# Nanobody design against a bacterial CRISPR-associated protein

The target was a bacterial CRISPR-associated protein: MSTYEIKLVSDNILKISFAAPAQNDQIVKDVNNQLKQMIENGELLGGELLKVNGPASLPVAMVIAHHVGHLYQAIACFDPKLAKYVVSIAHGDKYSIGDLIS

The starting nanobody, numbered sequentially along its chain, was: QVQLQESGGGLVQAGGSLRLSCAASGISLSGFRVAWYRQTPGKQRERIAIIYLNGTENYVDSVKGRFTISRDDAKNTMYLQMNSLIPEDTAVYYCNLGRREGKRVLRFWGRGTQVTVSS

Backbone model:
Amino acid sequence: MSTYEIKLVSDNILKISFAAPAQNDQIVKDVNNQLKQMIENGELLGGELLKVNGPASLPVAMVIAHHVGHLYQAIACFDPKLAKYVVSIAHGDKYSIGDLIS
Amino acid sequence: QVQLQESGGGLVQAGGSLRLSCAASGISLSGFRVAWYRQTPGKQRERIAIIYLNGTENYVDSVKGRFTISRDDAKNTMYLQMNSLIPEDTAVYYCNLGRREGKRVLRFWGRGTQVTVSS
């Protein structure tokens, strides 16, 4: 049973959530393995923008960024207070860090 | 020149079946993950079925149990078997190939085939 759920919804929304109870040291190992498989299988192809929606601890967020940060021109994380995605990683010209995306 | 050509669309009564085909030319399906999308006017294209590189299949909930994606790499063709069709399945259906090539993403789209499900 996994300790963290990662699901690509549409081509560009990564839905994430905690699953079976575990400490962060086990959770980040699980996240690392799942993301490696998703990239290897062609589920996470890369592109212009990846939206990330769901809860993560700081260690989990760092592992996610490590795997997807170089695959997409921008990564944006959902902020429930703003009800928008906040661009947190940007490499290209289209998006700037701090941009709000619906 | 790479081309994806859908066929098998058309008008069908609710409860009926259709089989869509997507023939590729100018590129081999081998090494690509393959997917079907659909789009209704005014909405974004929705991925409804996919075969990942490891052969695992995934479907959106609205088509699970009714639609089956398949591929035949020897014929360079992918398919969508659509059973128990309902009017909500009315859309333009697109096939799609995808692969990472280093830092680049290689994607190809078909031109689409209309499926219309009448009550």

All structures and effects described here were computed, and none was measured.

1. The first candidate combined R33->E in CDR1 with G98->A and R99->L in CDR3. R33 had rested against target G42, while the other two had only grazed target L45. Predicted binding was reduced. The candidate could not be placed reliably on the target, and no single mutation could be blamed.

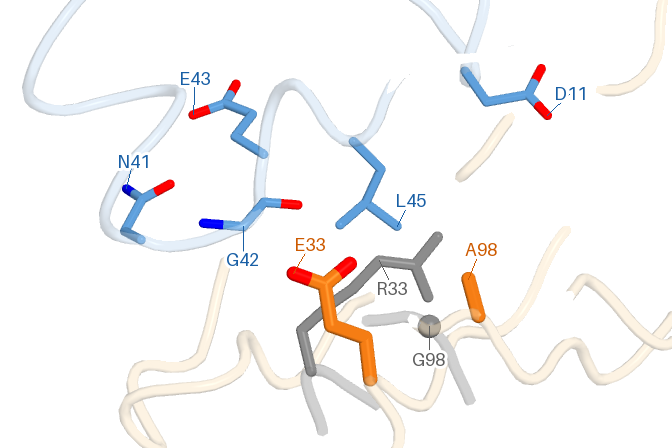
R33->E and G98->A near target G42, E43 and L45, with old side chains gray, new ones orange and target residues blue. Here and below, any dashes link polar atoms that lie close in one sampled model; the discussion ignores those that don't recur across predictions.

2. L29->I changed a CDR1 residue that had no consistent contact with the target. Predicted binding was essentially unchanged, and the starting design remained the baseline. Isoleucine made no lasting contact either, as might be expected of a conservative swap outside the interface.

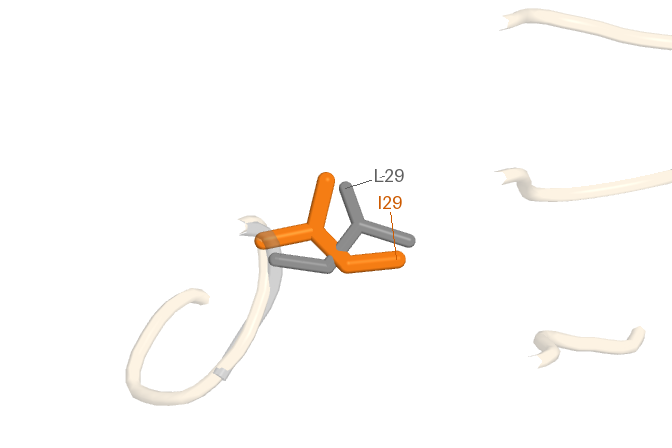
L29->I, with no target residue close enough to be drawn.

3. N54->Y replaced a CDR2 asparagine that had lain against N41, in a target helix, and hydrogen-bonded to it. The modelled interaction got much weaker. No dependable binding geometry emerged; a large aromatic ring probably fitted poorly where a small amide had met the target.

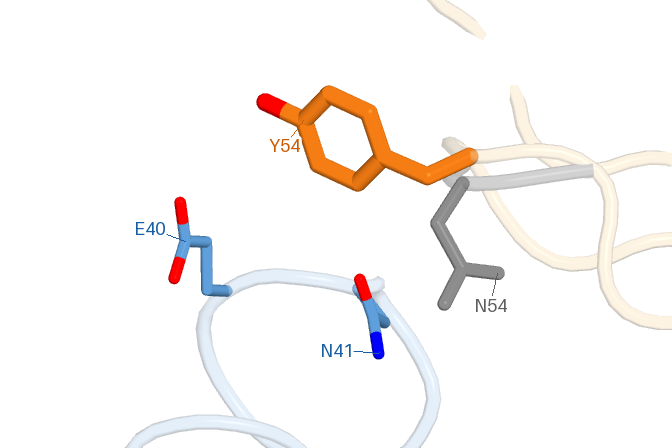
N54->Y laid onto the baseline pose, beside target E40 and N41.

4. N54->T came with R99->S and V105->L. N54 had bonded to target N41, R99 had brushed target L45, and V105 in CDR3 had sat against target L45 and G46. The predicted effect was negative. With the pose uncertain, losing the amide and enlarging the valine were both plausible causes.

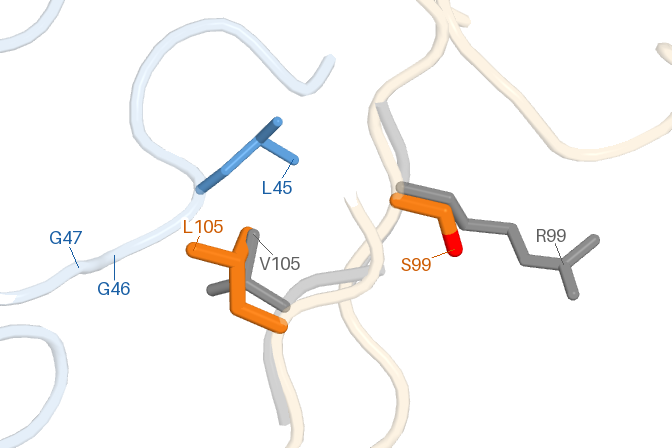
V105->L and R99->S near target L45, G46 and G47.

5. N54->H put an imidazole in place of the amide that had bonded to target N41. This was computed to be strongly unfavorable, and the new contacts could not be established. Histidine and tyrosine can both form hydrogen bonds, so their similar outcomes suggested that size and shape mattered here.

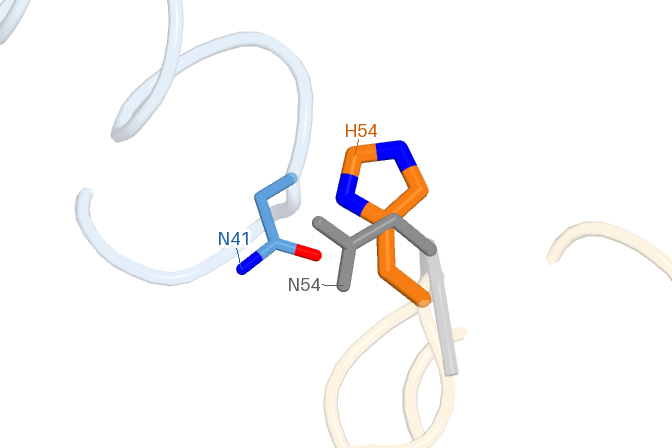
N54->H beside target N41.

6. R100->K altered a CDR3 arginine that had leaned on target L45 and hydrogen-bonded to its backbone. Predicted binding was weaker, with no reliable pose. Since lysine kept the positive charge, charge alone was apparently insufficient, and the broader, flat end of arginine may have offered better contact.

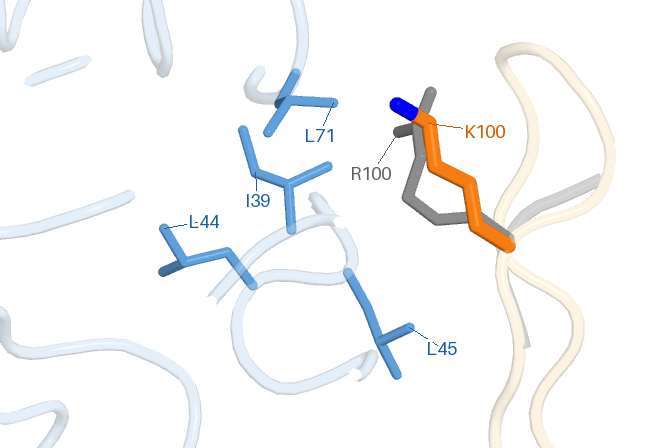
R100->K among target I39, L44, L45 and L71.

7. This candidate carried Y52->Q, R99->Y and R100->Y. Y52 in CDR2 had touched target N41 and E43, hydrogen-bonding to the latter; R99 had skimmed target L45, and R100 had bonded to its backbone. Predicted binding was greatly reduced. The complex was poorly defined, perhaps because contacts in two binder loops were disturbed together.

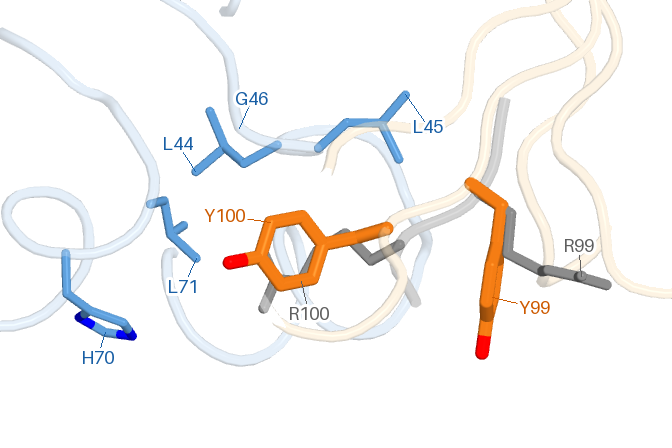
R100->Y and R99->Y laid onto the baseline pose, near target L45, H70 and L71.

8. R107->F replaced a CDR3 arginine that had formed a salt bridge with target D11. The modelled interaction got weaker. The phenylalanine could not be located with confidence, but trading a charge pair for a rigid ring, with no compensating change, was a plausible cost.

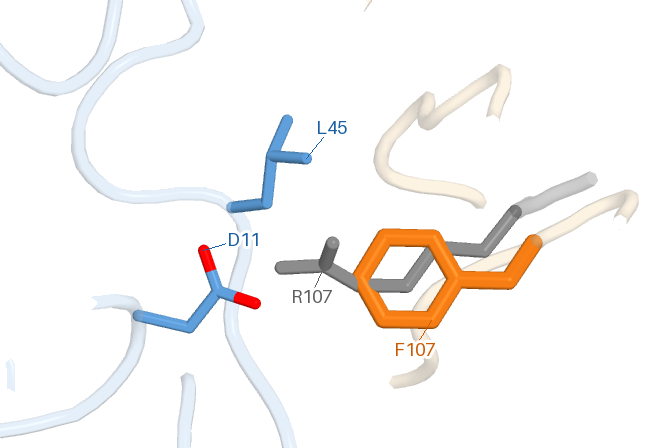
R107->F near target D11 and L45.

9. Y52->L exchanged the tyrosine that had contacted target N41 and hydrogen-bonded to target E43. Predicted binding was improved, and this candidate became the baseline. Leucine still lay against both residues, although the bond to E43 was gone, as was the one from binder N54 to target N41. A smaller hydrophobic side chain may have fitted better, but the contacts alone did not explain the gain.

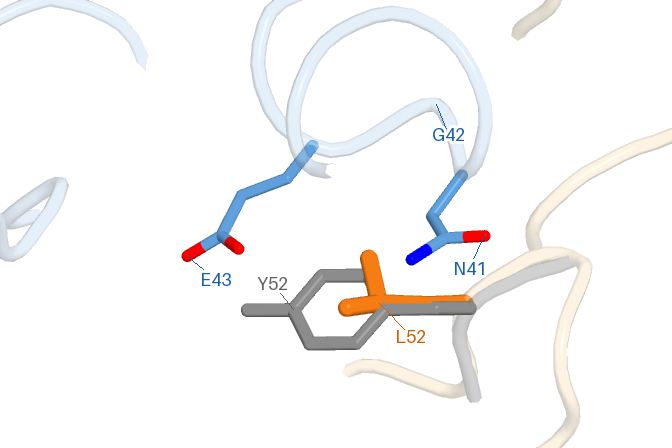
Y52->L beside target N41, G42 and E43.

10. L53->I, R100->F, K103->G and R107->I were made together. L53 in CDR2 had met target N41 through packing and a backbone-to-backbone hydrogen bond. In this baseline R100 had only grazed target I39, L44, L45 and L71, K103 in CDR3 had lacked a steady partner, and R107 had paired with target D11. The predicted effect was positive, and all four were carried forward. I53 preserved the N41 contacts, G103 stayed free, and F100 settled against I39 and L71, both in target helices. I107 gave up the salt bridge and just reached target L45. Elsewhere, binder framework residue R47 added packing against target D11, and binder V105 lost contact with target G46. Covering the hydrophobic patch with phenylalanine may have outweighed the losses, though no mutation was isolated.

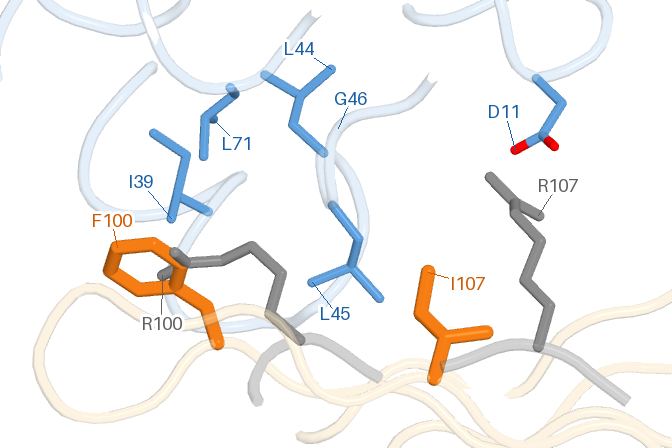
R100->F and R107->I with target D11, I39, L45 and L71.

11. L52->K, N54->K and R99->K accompanied F100->L. On the target, L52 had contacted E43, N54 had contacted N41, R99 had brushed L45, and F100 had covered I39 and L71. Predicted binding was far weaker. No trustworthy pose was found; long, charged side chains in CDR2 and the loss of the ring could each have contributed.

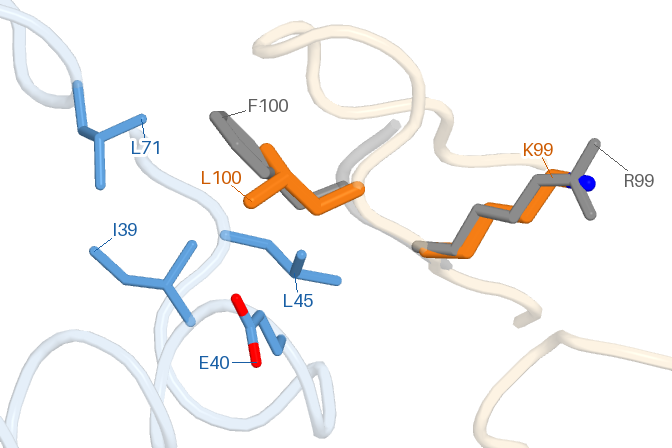
F100->L and R99->K laid onto the baseline pose, near target I39, L45 and L71.

12. R33->S shortened a residue that had hydrogen-bonded to the backbone of target G42 and pressed against G42 and L45. The mutation was computed to be unfavorable. Serine kept the G42 interactions but no longer packed against L45. Binder I107 gained contact with that leucine, while binder R47 lost its salt bridge to target D11. Arginine's reach therefore seemed to matter beyond its hydrogen bond.

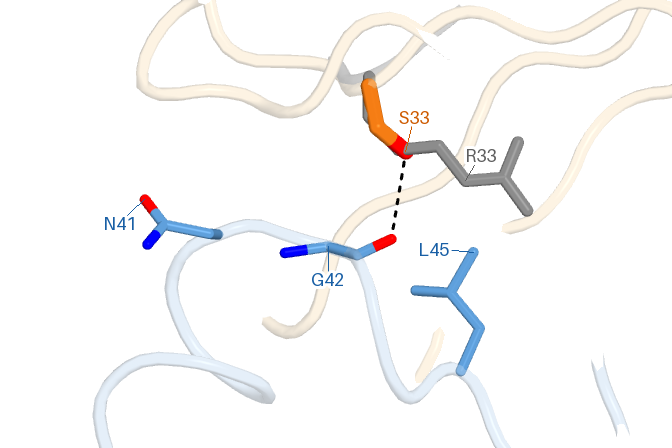
R33->S beside target N41, G42 and L45.

13. The next candidate combined R33->Y, L52->V and I53->A. R33 had engaged target G42 and L45, L52 target E43, and I53 target N41. The predicted effect was strongly negative. The binding arrangement was unresolved, but trimming two packing side chains while replacing the arginine may have removed too much support around this target segment.

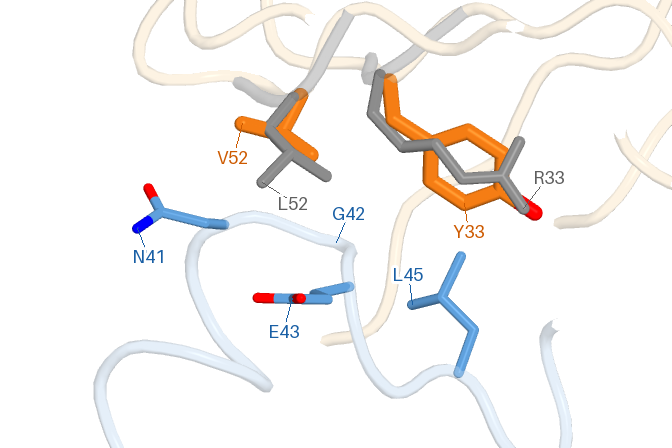
R33->Y and L52->V laid onto the baseline pose, near target N41, G42, E43 and L45.

14. L29->I was tried with N58->Q in CDR2 and L106->Y in CDR3. None of the old residues had contacted the target consistently. The modelled interaction got stronger, and all three mutations entered the baseline. Q58 formed a hydrogen bond to target E43, whereas I29 and Y106 found no stable partner. Glutamine's extra methylene plausibly brought its amide within reach, and L29->I had been roughly neutral alone, but an indirect contribution from Y106 or I29 could not be excluded.

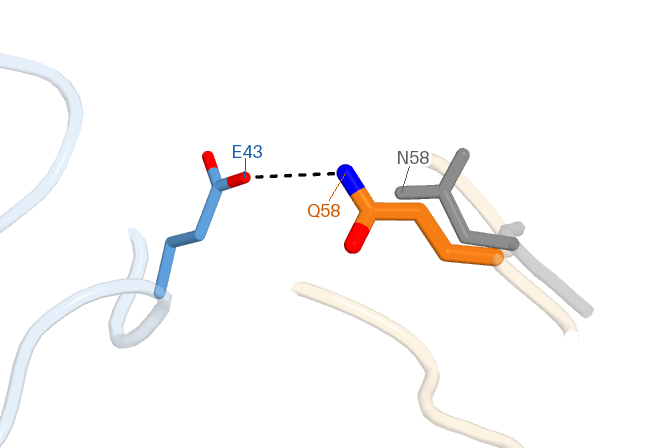
N58->Q beside target E43.

15. R33->V, I50->L, G98->W and V105->P were introduced together. R33 had held target G42 and L45, and I50 in CDR2 had lightly touched that glycine. G98 had skimmed target L45, and V105 had rested on it. Predicted binding was sharply reduced, leaving no credible pose. Lost reach at binder position 33, crowding by tryptophan and a proline-constrained CDR3 were all possible reasons.

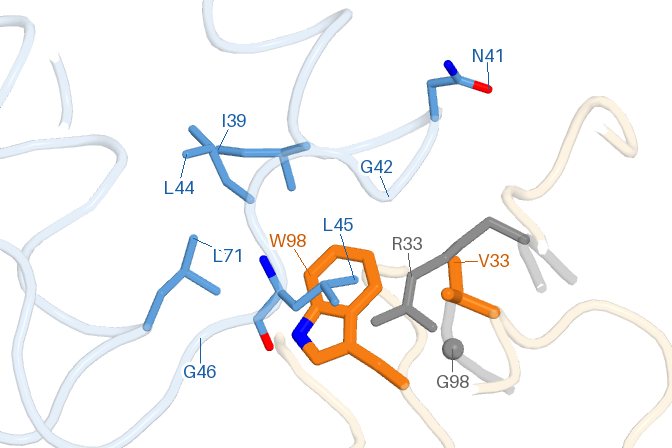
G98->W and R33->V near target I39, G42, L45 and L71.

16. G98->P changed only the glycine that had made glancing contact with target L45. This was computed to be highly unfavorable. The new contacts could not be assigned, but proline restricts the backbone and removes its amide hydrogen, so it may have distorted the base of CDR3.

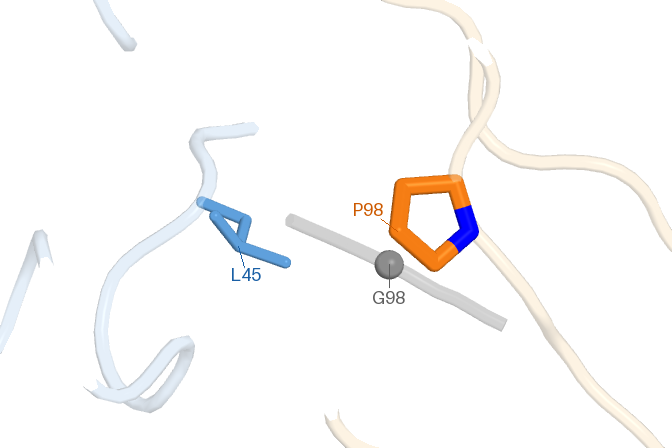
G98->P laid onto the baseline pose, beside target L45.

The best design was candidate 14, carrying L29->I, Y52->L, L53->I, N58->Q, R100->F, K103->G, L106->Y and R107->I. Its predicted binding was much stronger than that of the starting nanobody, although confidence in its modelled interface was moderate.

Its sequence was: QVQLQESGGGLVQAGGSLRLSCAASGISISGFRVAWYRQTPGKQRERIAIILINGTEQYVDSVKGRFTISRDDAKNTMYLQMNSLIPEDTAVYYCNLGRFEGGRVYIFWGRGTQVTVSS

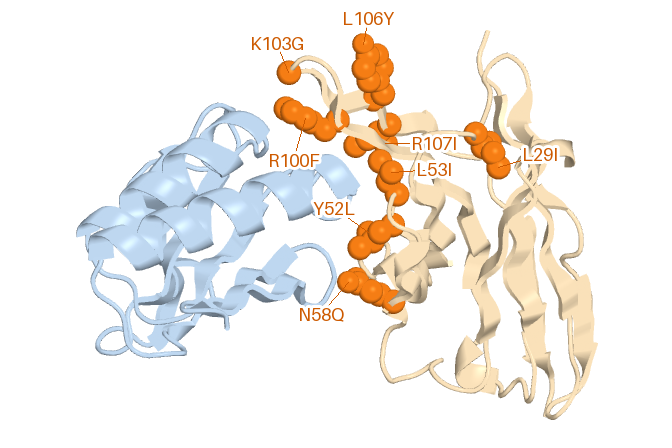
The whole final complex, with the target pale blue, the binder pale orange and side chains that differ from the start as orange spheres.

Along target residues N41 to E43, the predictions favored compact packing flanked by polar contacts. Binder L52 lay against E43, Q58 hydrogen-bonded to it, and I53 and N54 held N41 through packing and backbone hydrogen bonds. Single mutations supported leucine over tyrosine at binder position 52 and asparagine over rings at 54. They also supported arginine over serine at 33, where the long side chain spanned target G42 and L45.

On the target's hydrophobic residues, the favored design placed binder F100 against I39 and L71 and binder V105 against L45, although the evidence for these two positions, as for Q58, came from combined mutations. Target D11 was met by the binder framework, through a hydrogen bond from Y37 and a salt bridge from R47. The further salt bridge from binder R107 could be given up alongside other changes.

The predictions argued against aromatic side chains at binder position 54, serine at 33, proline at 98, lysine at 100 and a lone change to phenylalanine at 107. Every candidate that replaced R33, N54 or G98 had weaker predicted binding, which favored keeping all three.